Editing a minibinder against a trypanosomatid Par3/HAL N-terminal domain

The binder covers a mostly helical face of the target, a Par3/HAL N-terminal domain-containing protein from Trypanosomatidae, along with a neighbouring loop and the edge of a strand. It is a 93-residue minibinder that meets this surface with its third and fourth helices and the loop between them. Nothing here has been assayed: all structures and effects on binding are model predictions.

Target sequence: MRIFVHVREKVIKLECGDGTQNVIWLGNAAMVHYDSSFGQKYGSPKYIQKEGGTMCDPNARVCDVLDDNQHVFAVLDNIEEVVTDA

Starting binder: SKRELVEEAIELTEELIEAFKNGDFERAYEILEELAEAFEELYRVFKLDIAFVHRIFSALSGFYFDDPDQRKMFEKIVNYLLNIAKKLLEELQ

Predicted complex (target, then binder):
């Protein structure tokens, strides 16, 4: 199964196989794909959110809470303040 | 000692790279568990960001190796870790 994780301005495509990884992994894997520093500036997502706003259970398996080709959103801490000057 | 921690991290990372290049993914996962512990101790002793270690090794532990892009990213990250450990060794000299 494949999940599209939105991280800031990017969409990270992650192949998950059977999807037995947990939602925490999904967020961390998306961050390491985000940039050349493996997301170090931004840290781990606070949570993974579905379209419509539902927060995923971080300990649930990807295959149990998400569908193939689903889009989700990595909600990050604190960077919104930097964007306000544009 | 700090030197011993850095030398262990380098050795384990090099073993991981070799196992991965040989396609021995079961061995690679075994080494990865040891490497995660080694890098956590290394980062703790050098007073570096341990949260980065936890995030990186979480990601590596769940990668799907039938995907060539994830194999490439795995190698990229592991080589990055090797370079970190080698730089720390240089600083001790």
């Amino acid at each position: 199964m494949r999940i599209f994780v939105h991280v800031r301005e990017k969409v990270i495509k992650l192949e998950c196989g059977d999807g037995t990884q947990n939602v925490i992994w999904l967020g961390n894997a998306a961050m390491v794909h985000y940039d050349s520093s493996f997301g170090q500036k931004y840290g781990s997502p606070k949570y993974i959110q579905k379209e419509g706003g539902t927060m995923c259970d971080p300990n649930a398996r990807v295959c149990d809470v998400l569908d193939d080709n689903q889009h989700v959103f990595a909600v990050l801490d604190n960077i919104e303040e930097v964007v306000t000057d544009a | 000692s700090k030197r011993e921690l850095v030398e262990e991290a380098i050795e384990l990372t090099e073993e991981l790279i070799e196992a991965f290049k040989n396609g021995d993914f079961e061995r690679a996962y075994e080494i990865l568990e040891e490497l995660a512990e080694a890098f956590e101790e290394l980062y703790r002793v050098f007073k570096l960001d341990i949260a980065f270690v936890h995030r990186i090794f979480s990601a590596l532990s769940g990668f799907y190796f039938d995907d060539p892009d994830q194999r490439k990213m795995f190698e990229k990250i592991v080589n990055y870790l090797l370079n970190i450990a080698k730089k720390l060794l240089e600083e001790l000299q």

Each mutant is built on the current lead, initially the starting binder, and compared with it. Edited residues always belong to the binder.

Mutant 1. Ala59 lies against target Asn28 and Val32, its backbone hydrogen-bonded to Trp25, while Tyr64 covers target Glu15, Cys16 and Gly17, and Asp67 touches Glu15. If Ala59Leu, Tyr64Asp and Asp67Ser are introduced, the predicted verdict is severe impairment. No reliable binding pose emerges. Leucine may be too big for position 59, though any of the edits could contribute.

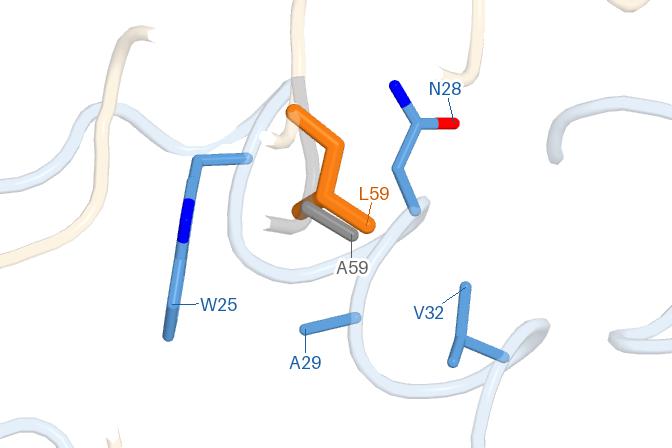
Ala59Leu beside target Trp25, Asn28, Ala29 and Val32, with the old side chain gray, the new one orange and the target blue. Only one of the repeated predictions is pictured each time, with dashes for its possible hydrogen bonds; some don't hold up in repeat predictions, and the text doesn't count them.

Mutant 2. Phe52 rests on target Gln40, Arg55 on Asn28 and Gly43, and Met73 on His33 and Phe38. With Phe52Leu, Arg55Glu and Met73Phe under evaluation, the predicted result is a looser binder. Each replacement still reaches the target, Phe73 adding Val32, but binder Ile56 leaves target Phe38. The charge reversal at 55 is a possible, untested cause.

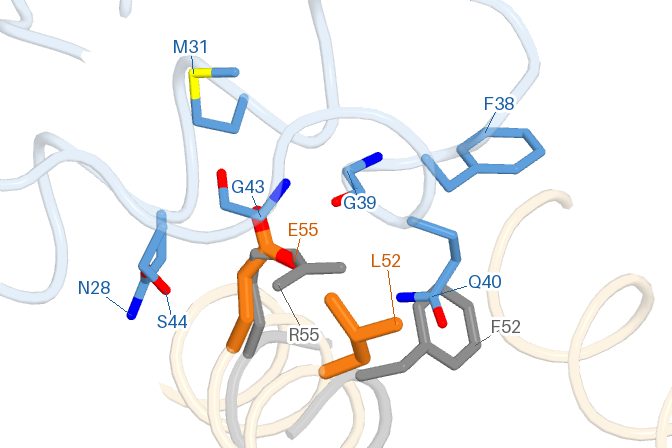
Arg55Glu and Phe52Leu near target Asn28, Phe38, Gln40 and Gly43.

Mutant 3. Ser58 hydrogen-bonds to target Asn28, which Arg55 also touches, and Tyr64 lies over the Glu15 strand. The model says Arg55Phe, Ser58Arg and Tyr64Trp leave the interface about as strong. Phe55 spreads onto target Met31, Val32, Gly39 and Ser44, Trp64 keeps the tyrosine's contacts, and Arg58 loses the hydrogen bond. Gains and losses may cancel.

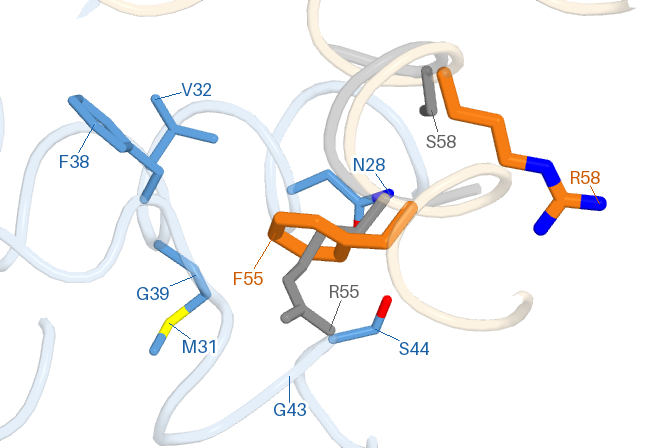
Arg55Phe and Ser58Arg near target Asn28, Met31, Val32 and Gly43.

Mutant 4. Ile77, on the fourth helix, sits against target Val32 and Phe38. If Ile77Val is introduced, the expected verdict is essentially no change. The shorter valine loses Val32 but keeps Phe38, apparently enough hydrophobic contact for this position.

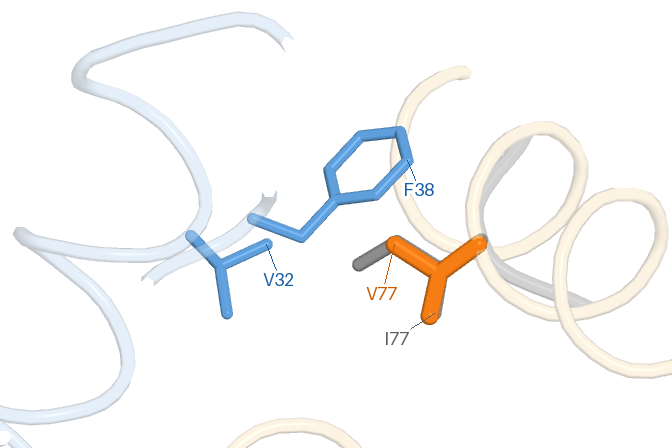
Ile77Val beside target Val32 and Phe38.

Mutant 5. Ile77Glu replaces the same isoleucine over target Val32 and Phe38, and the modelled result is a much looser binder. It cannot be placed dependably on the target. Since valine is tolerated, the likely problem is burying a carboxylate against nonpolar side chains, which cannot replace the water it gives up.

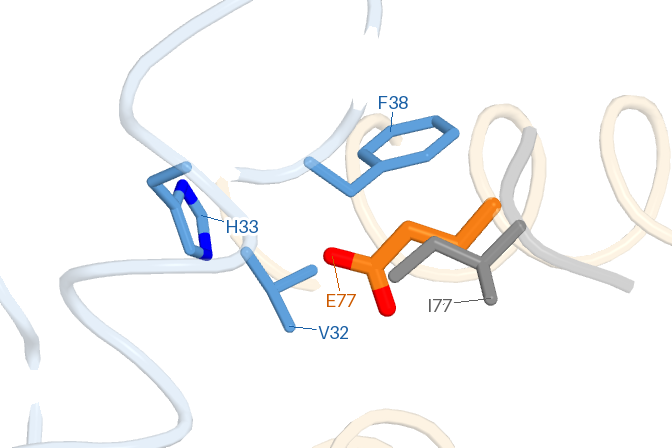
Ile77Glu near target Val32, His33 and Phe38.

Mutant 6. Arg55 touches target Asn28 and Gly43, Tyr64 the Glu15 strand, and Tyr80 Phe38. The model says Arg55Glu, Tyr64Glu and Tyr80Asp greatly weaken the interface. No convincing pose remains. New acids near Glu15 and against the Phe38 ring are both plausible liabilities, but their effects cannot be separated.

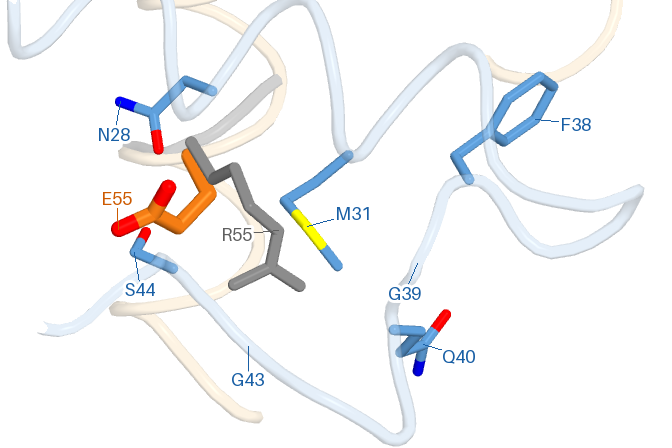
Arg55Glu, with the mutant laid onto the earlier design's pose, near target Asn28, Gln40 and Gly43.

Mutant 7. Ile56 contacts target Phe38, Ala59 lies against the target helix, and Asp67 meets Glu15. If Ile56Val, Ala59Ser and Asp67Gly are introduced, the predicted verdict is heavy impairment. Val56 loses Phe38, Gly67 has no stable contact, and Ser59 keeps the backbone bond to Trp25 but puts a hydroxyl by nonpolar Ala29 and Val32. Poorer packing and a floppier loop could both matter.

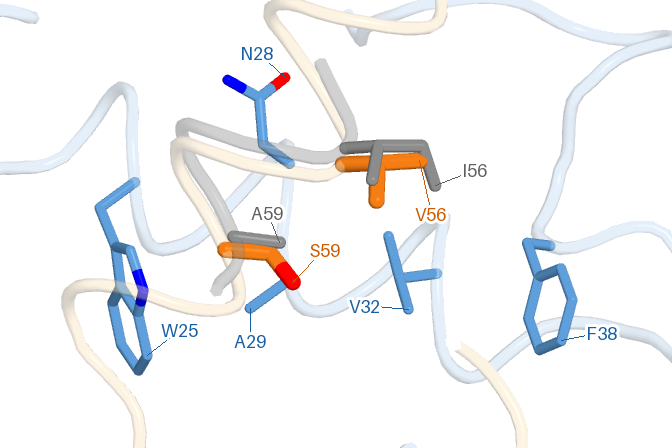
Ala59Ser and Ile56Val near target Trp25, Ala29, Val32 and Phe38.

Mutant 8. Phe52 touches target Gln40, Asp67 touches Glu15, and Met73 spans His33 and Phe38. With Phe52Asp, Asp67Glu and Met73Ile, the binder is predicted to be about as tight as the current lead. Asp52 only grazes Gln40, Glu67 sits near the like-charged Glu15, and Ile73 loses Phe38. A new hydrogen bond from binder Arg55 to the Phe38 backbone may compensate.

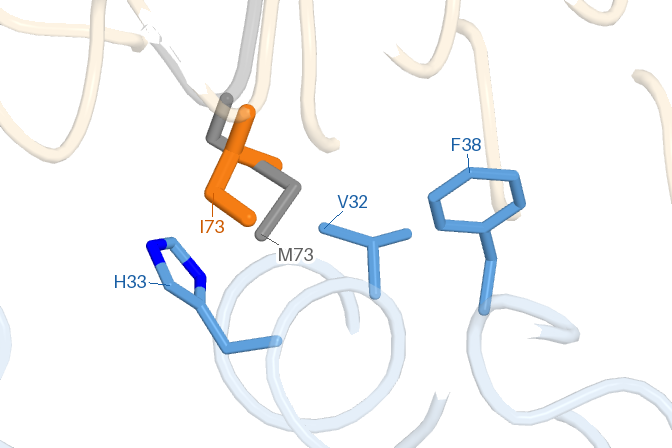
Met73Ile beside target Val32, His33 and Phe38.

Mutant 9. Asp67, in the binder's loop, lies against target Glu15. The model says Asp67Glu alone weakens the interface. The longer side chain brings its negative charge close to Glu15, so repulsion is the likely reason. The companion edits in mutant 8 presumably masked this cost.

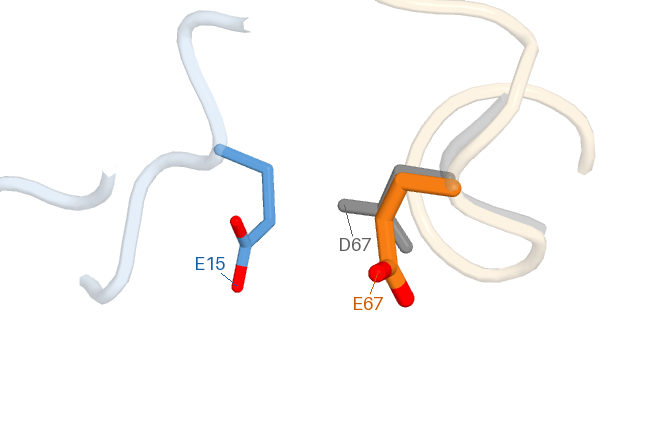
Asp67Glu beside target Glu15.

Mutant 10. Phe74, on the fourth helix, has no lasting contact with the target. If Phe74Leu is introduced, the predicted verdict is improvement, and this becomes the current lead. Leu74 also stays off the target, while binder Phe52 gains target Phe38 and binder Phe63 loses Trp25. The contacts offer no clear explanation, though the binder's helices may settle differently.

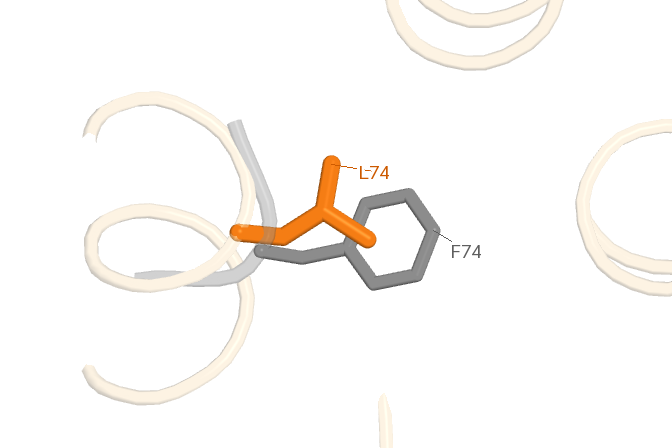
Phe74Leu, with no target residue close enough to be drawn.

Mutant 11. In the current lead, Asp49 hydrogen-bonds to target Gln40, Phe52 touches Phe38 and Gln40, and Ile56 touches Phe38. Evaluating Asp49Asn, Phe52Asp and Ile56Val gives a far looser binder in the prediction. Asn49 loses the hydrogen bond, Asp52 keeps only Gln40, and Val56 hardly reaches Phe38. Phe52Asp was tolerated in mutant 8, so the combined loss may be what hurts.

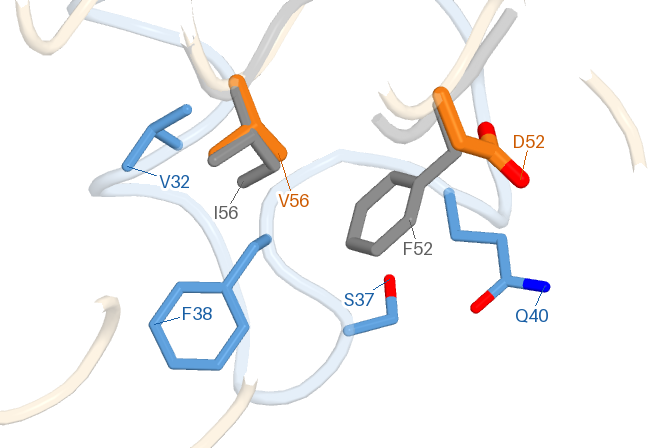
Phe52Asp and Ile56Val near target Val32, Ser37, Phe38 and Gln40.

Mutant 12. Gly62, at the end of the third helix, makes a backbone hydrogen bond to target Gln21. The model says Gly62Ser sharply weakens the interface. The bond survives, and serine now touches target Trp25. That added contact may really be crowding, or the backbone may need a conformation that glycine adopts more easily.

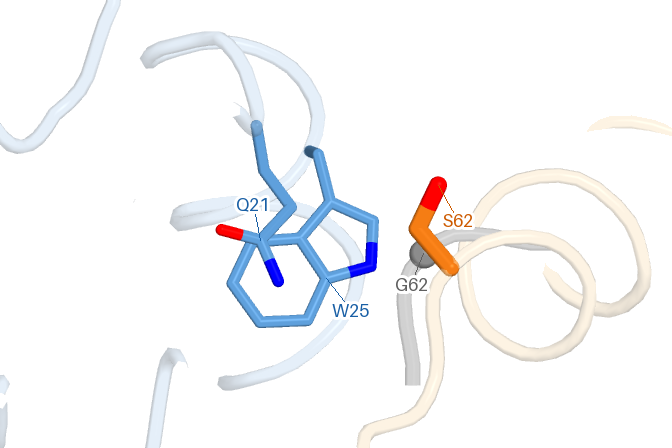
Gly62Ser beside target Gln21 and Trp25.

Mutant 13. Phe52 meets target Phe38 and Gln40, Arg55 meets Asn28, Gly43 and Ser44, and Tyr64 covers the Glu15 strand. If Phe52Leu, Arg55Leu and Tyr64Arg are introduced, the computed verdict is little change. Leu52 loses Phe38, Leu55 keeps the arginine's contacts, and Arg64 moves to a salt bridge with target Asp18 and a hydrogen bond with Thr20. As in mutant 3, position 55 seems able to manage without its charge.

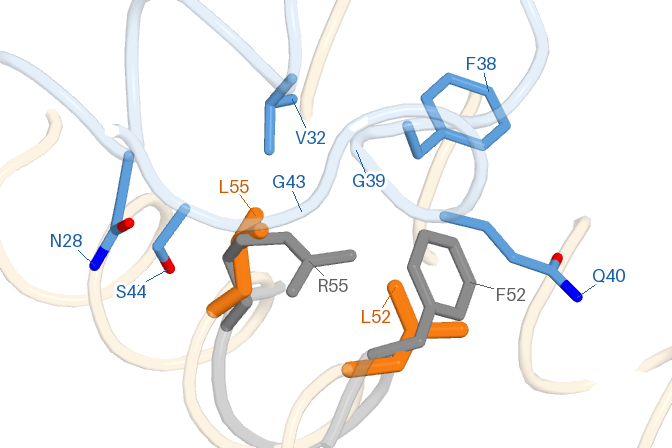
Arg55Leu and Phe52Leu near target Asn28, Phe38, Gln40 and Ser44.

Mutant 14. Phe52 rests on target Phe38 and Gln40, Gly62 bonds to Gln21, and Tyr64 lies along the strand. With Phe52Lys, Gly62Lys and Tyr64Phe, the expected result is a much looser binder. Phe64 preserves its contacts, Lys52 loses Phe38, and Lys62 presses on Gln21 and Trp25. Binder Ser58 also loses its bond to target Asn28. Given mutant 12, replacing the glycine is the main suspect.

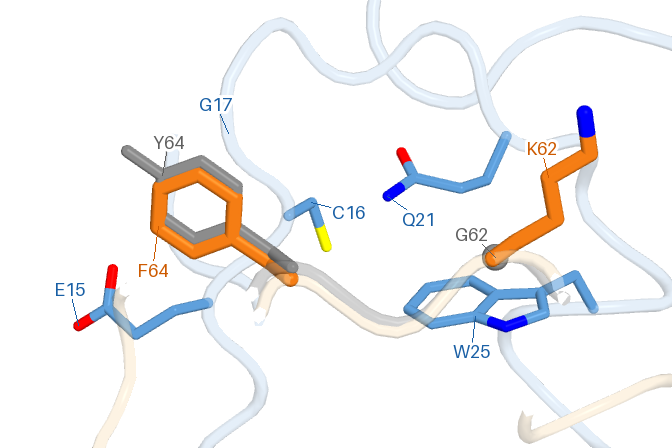
Tyr64Phe and Gly62Lys near target Glu15, Gly17, Gln21 and Trp25.

Mutant 15. Ala59 nestles among target Asn28, Ala29 and Val32, with its backbone bonded to Trp25. The model says Ala59Arg drastically weakens the interface. No trustworthy pose is found. The helices probably meet too closely here for a long, charged side chain, which fits the setbacks of the mutants carrying leucine or the small but polar serine.

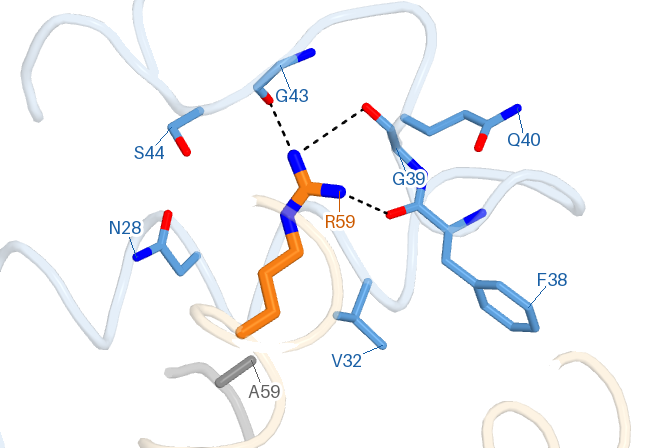
Ala59Arg near target Asn28, Val32 and Phe38.

Mutant 16. Phe52 lies against target Phe38 and Gln40. If Phe52Tyr is introduced, the predicted verdict is major impairment. Tyrosine hydrogen-bonds to the backbone of target Ser37 and Phe38, but both it and binder Ile56 lose their packing against Phe38. Smaller residues here appear in neutral mutants, so fitting in the extra hydroxyl may be the trouble.

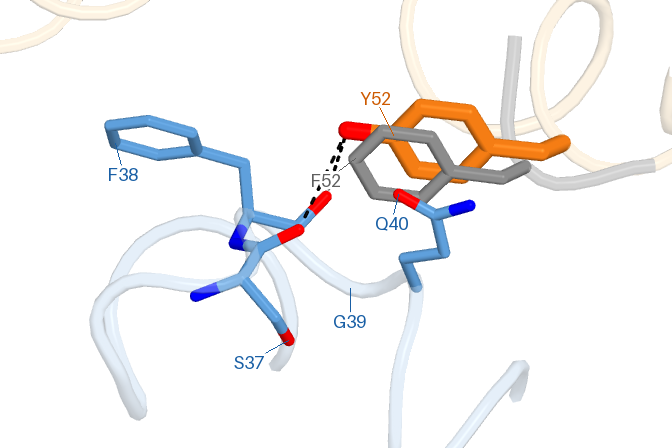
Phe52Tyr beside target Ser37, Phe38, Gly39 and Gln40.

Mutant 17. Ile56 and Ile77 both touch target Phe38, Ile77 also touches Val32, and Tyr64 covers the Glu15 strand. Evaluating Ile56Val, Tyr64Asp and Ile77Val yields a looser predicted binder. Val56 loses Phe38, Val77 loses Val32, Asp64 just brushes Gly17, and binder Ser58 no longer bonds to target Asn28. Ile77Val was neutral alone, which points toward the shortened residue 56 or the acid at 64.

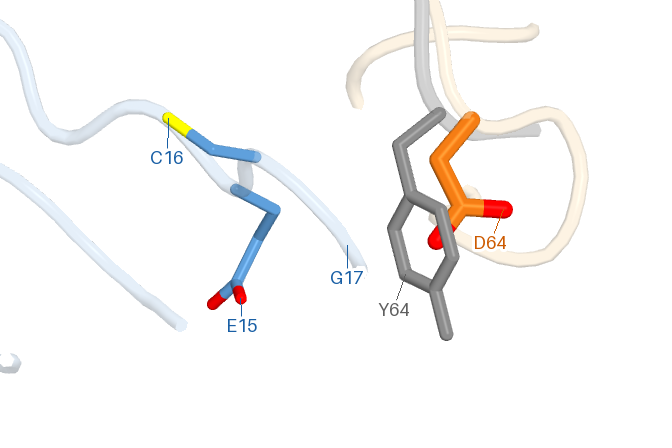
Tyr64Asp beside target Glu15, Cys16 and Gly17.

Mutant 18. Ser58 hydrogen-bonds to target Asn28, Ser61 makes no steady contact, and Tyr64 lies over Glu15, Cys16 and Gly17. The model says Ser58Asn, Ser61Ala and Tyr64Asn strengthen the interface, making this the current lead. Asn58 keeps the Asn28 bond, Ala61 stays off the target, Asn64 only skims the strand, and binder Arg55 gains a hydrogen bond to the target's Gln40 backbone. Alanine may steady the helix, but no edit can be credited individually.

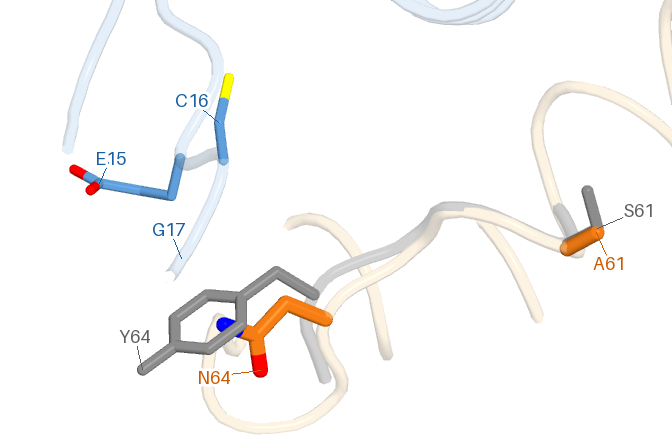
Tyr64Asn and Ser61Ala near target Glu15, Cys16 and Gly17.

The best design overall is mutant 18, carrying Ser58Asn, Ser61Ala, Tyr64Asn and Phe74Leu. It is predicted to bind far better than the starting binder, with a confidently modelled interface.

Final binder: SKRELVEEAIELTEELIEAFKNGDFERAYEILEELAEAFEELYRVFKLDIAFVHRIFNALAGFNFDDPDQRKMLEKIVNYLLNIAKKLLEELQ

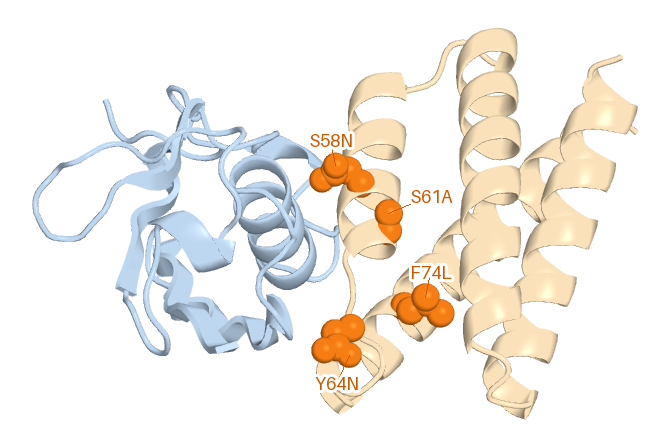
The final complex, with the target pale blue, the binder pale orange and the side chains that differ from the start as orange spheres.

The predictions favor hydrophobic cover for the target's Val32 and Phe38, supplied by binder Phe52, Ile56, Met73, Ile77 and Tyr80, with Lys76 alongside. Position 77 accepts valine but not glutamate, and 52 disfavors tyrosine. Every mutant with valine at 56 fares worse, although that edit never appears alone.

Where the binder's third helix meets target Gln21, Trp25 and Ala29, the predictions favor the small Ala59 and Gly62, whose backbones make hydrogen bonds. Serine or asparagine at 58 can bond to target Asn28, and Gln70 holds the Glu15 backbone. Position 55 appears to accept arginine or a large hydrophobe, and 64 need not be aromatic.

Avoid bulk at 59, a side chain at 62, an acid buried against target Phe38 and a longer acid at 67 beside Glu15. Extra contacts do not guarantee tighter predicted binding, and residues away from the interface, such as Leu74, can matter too.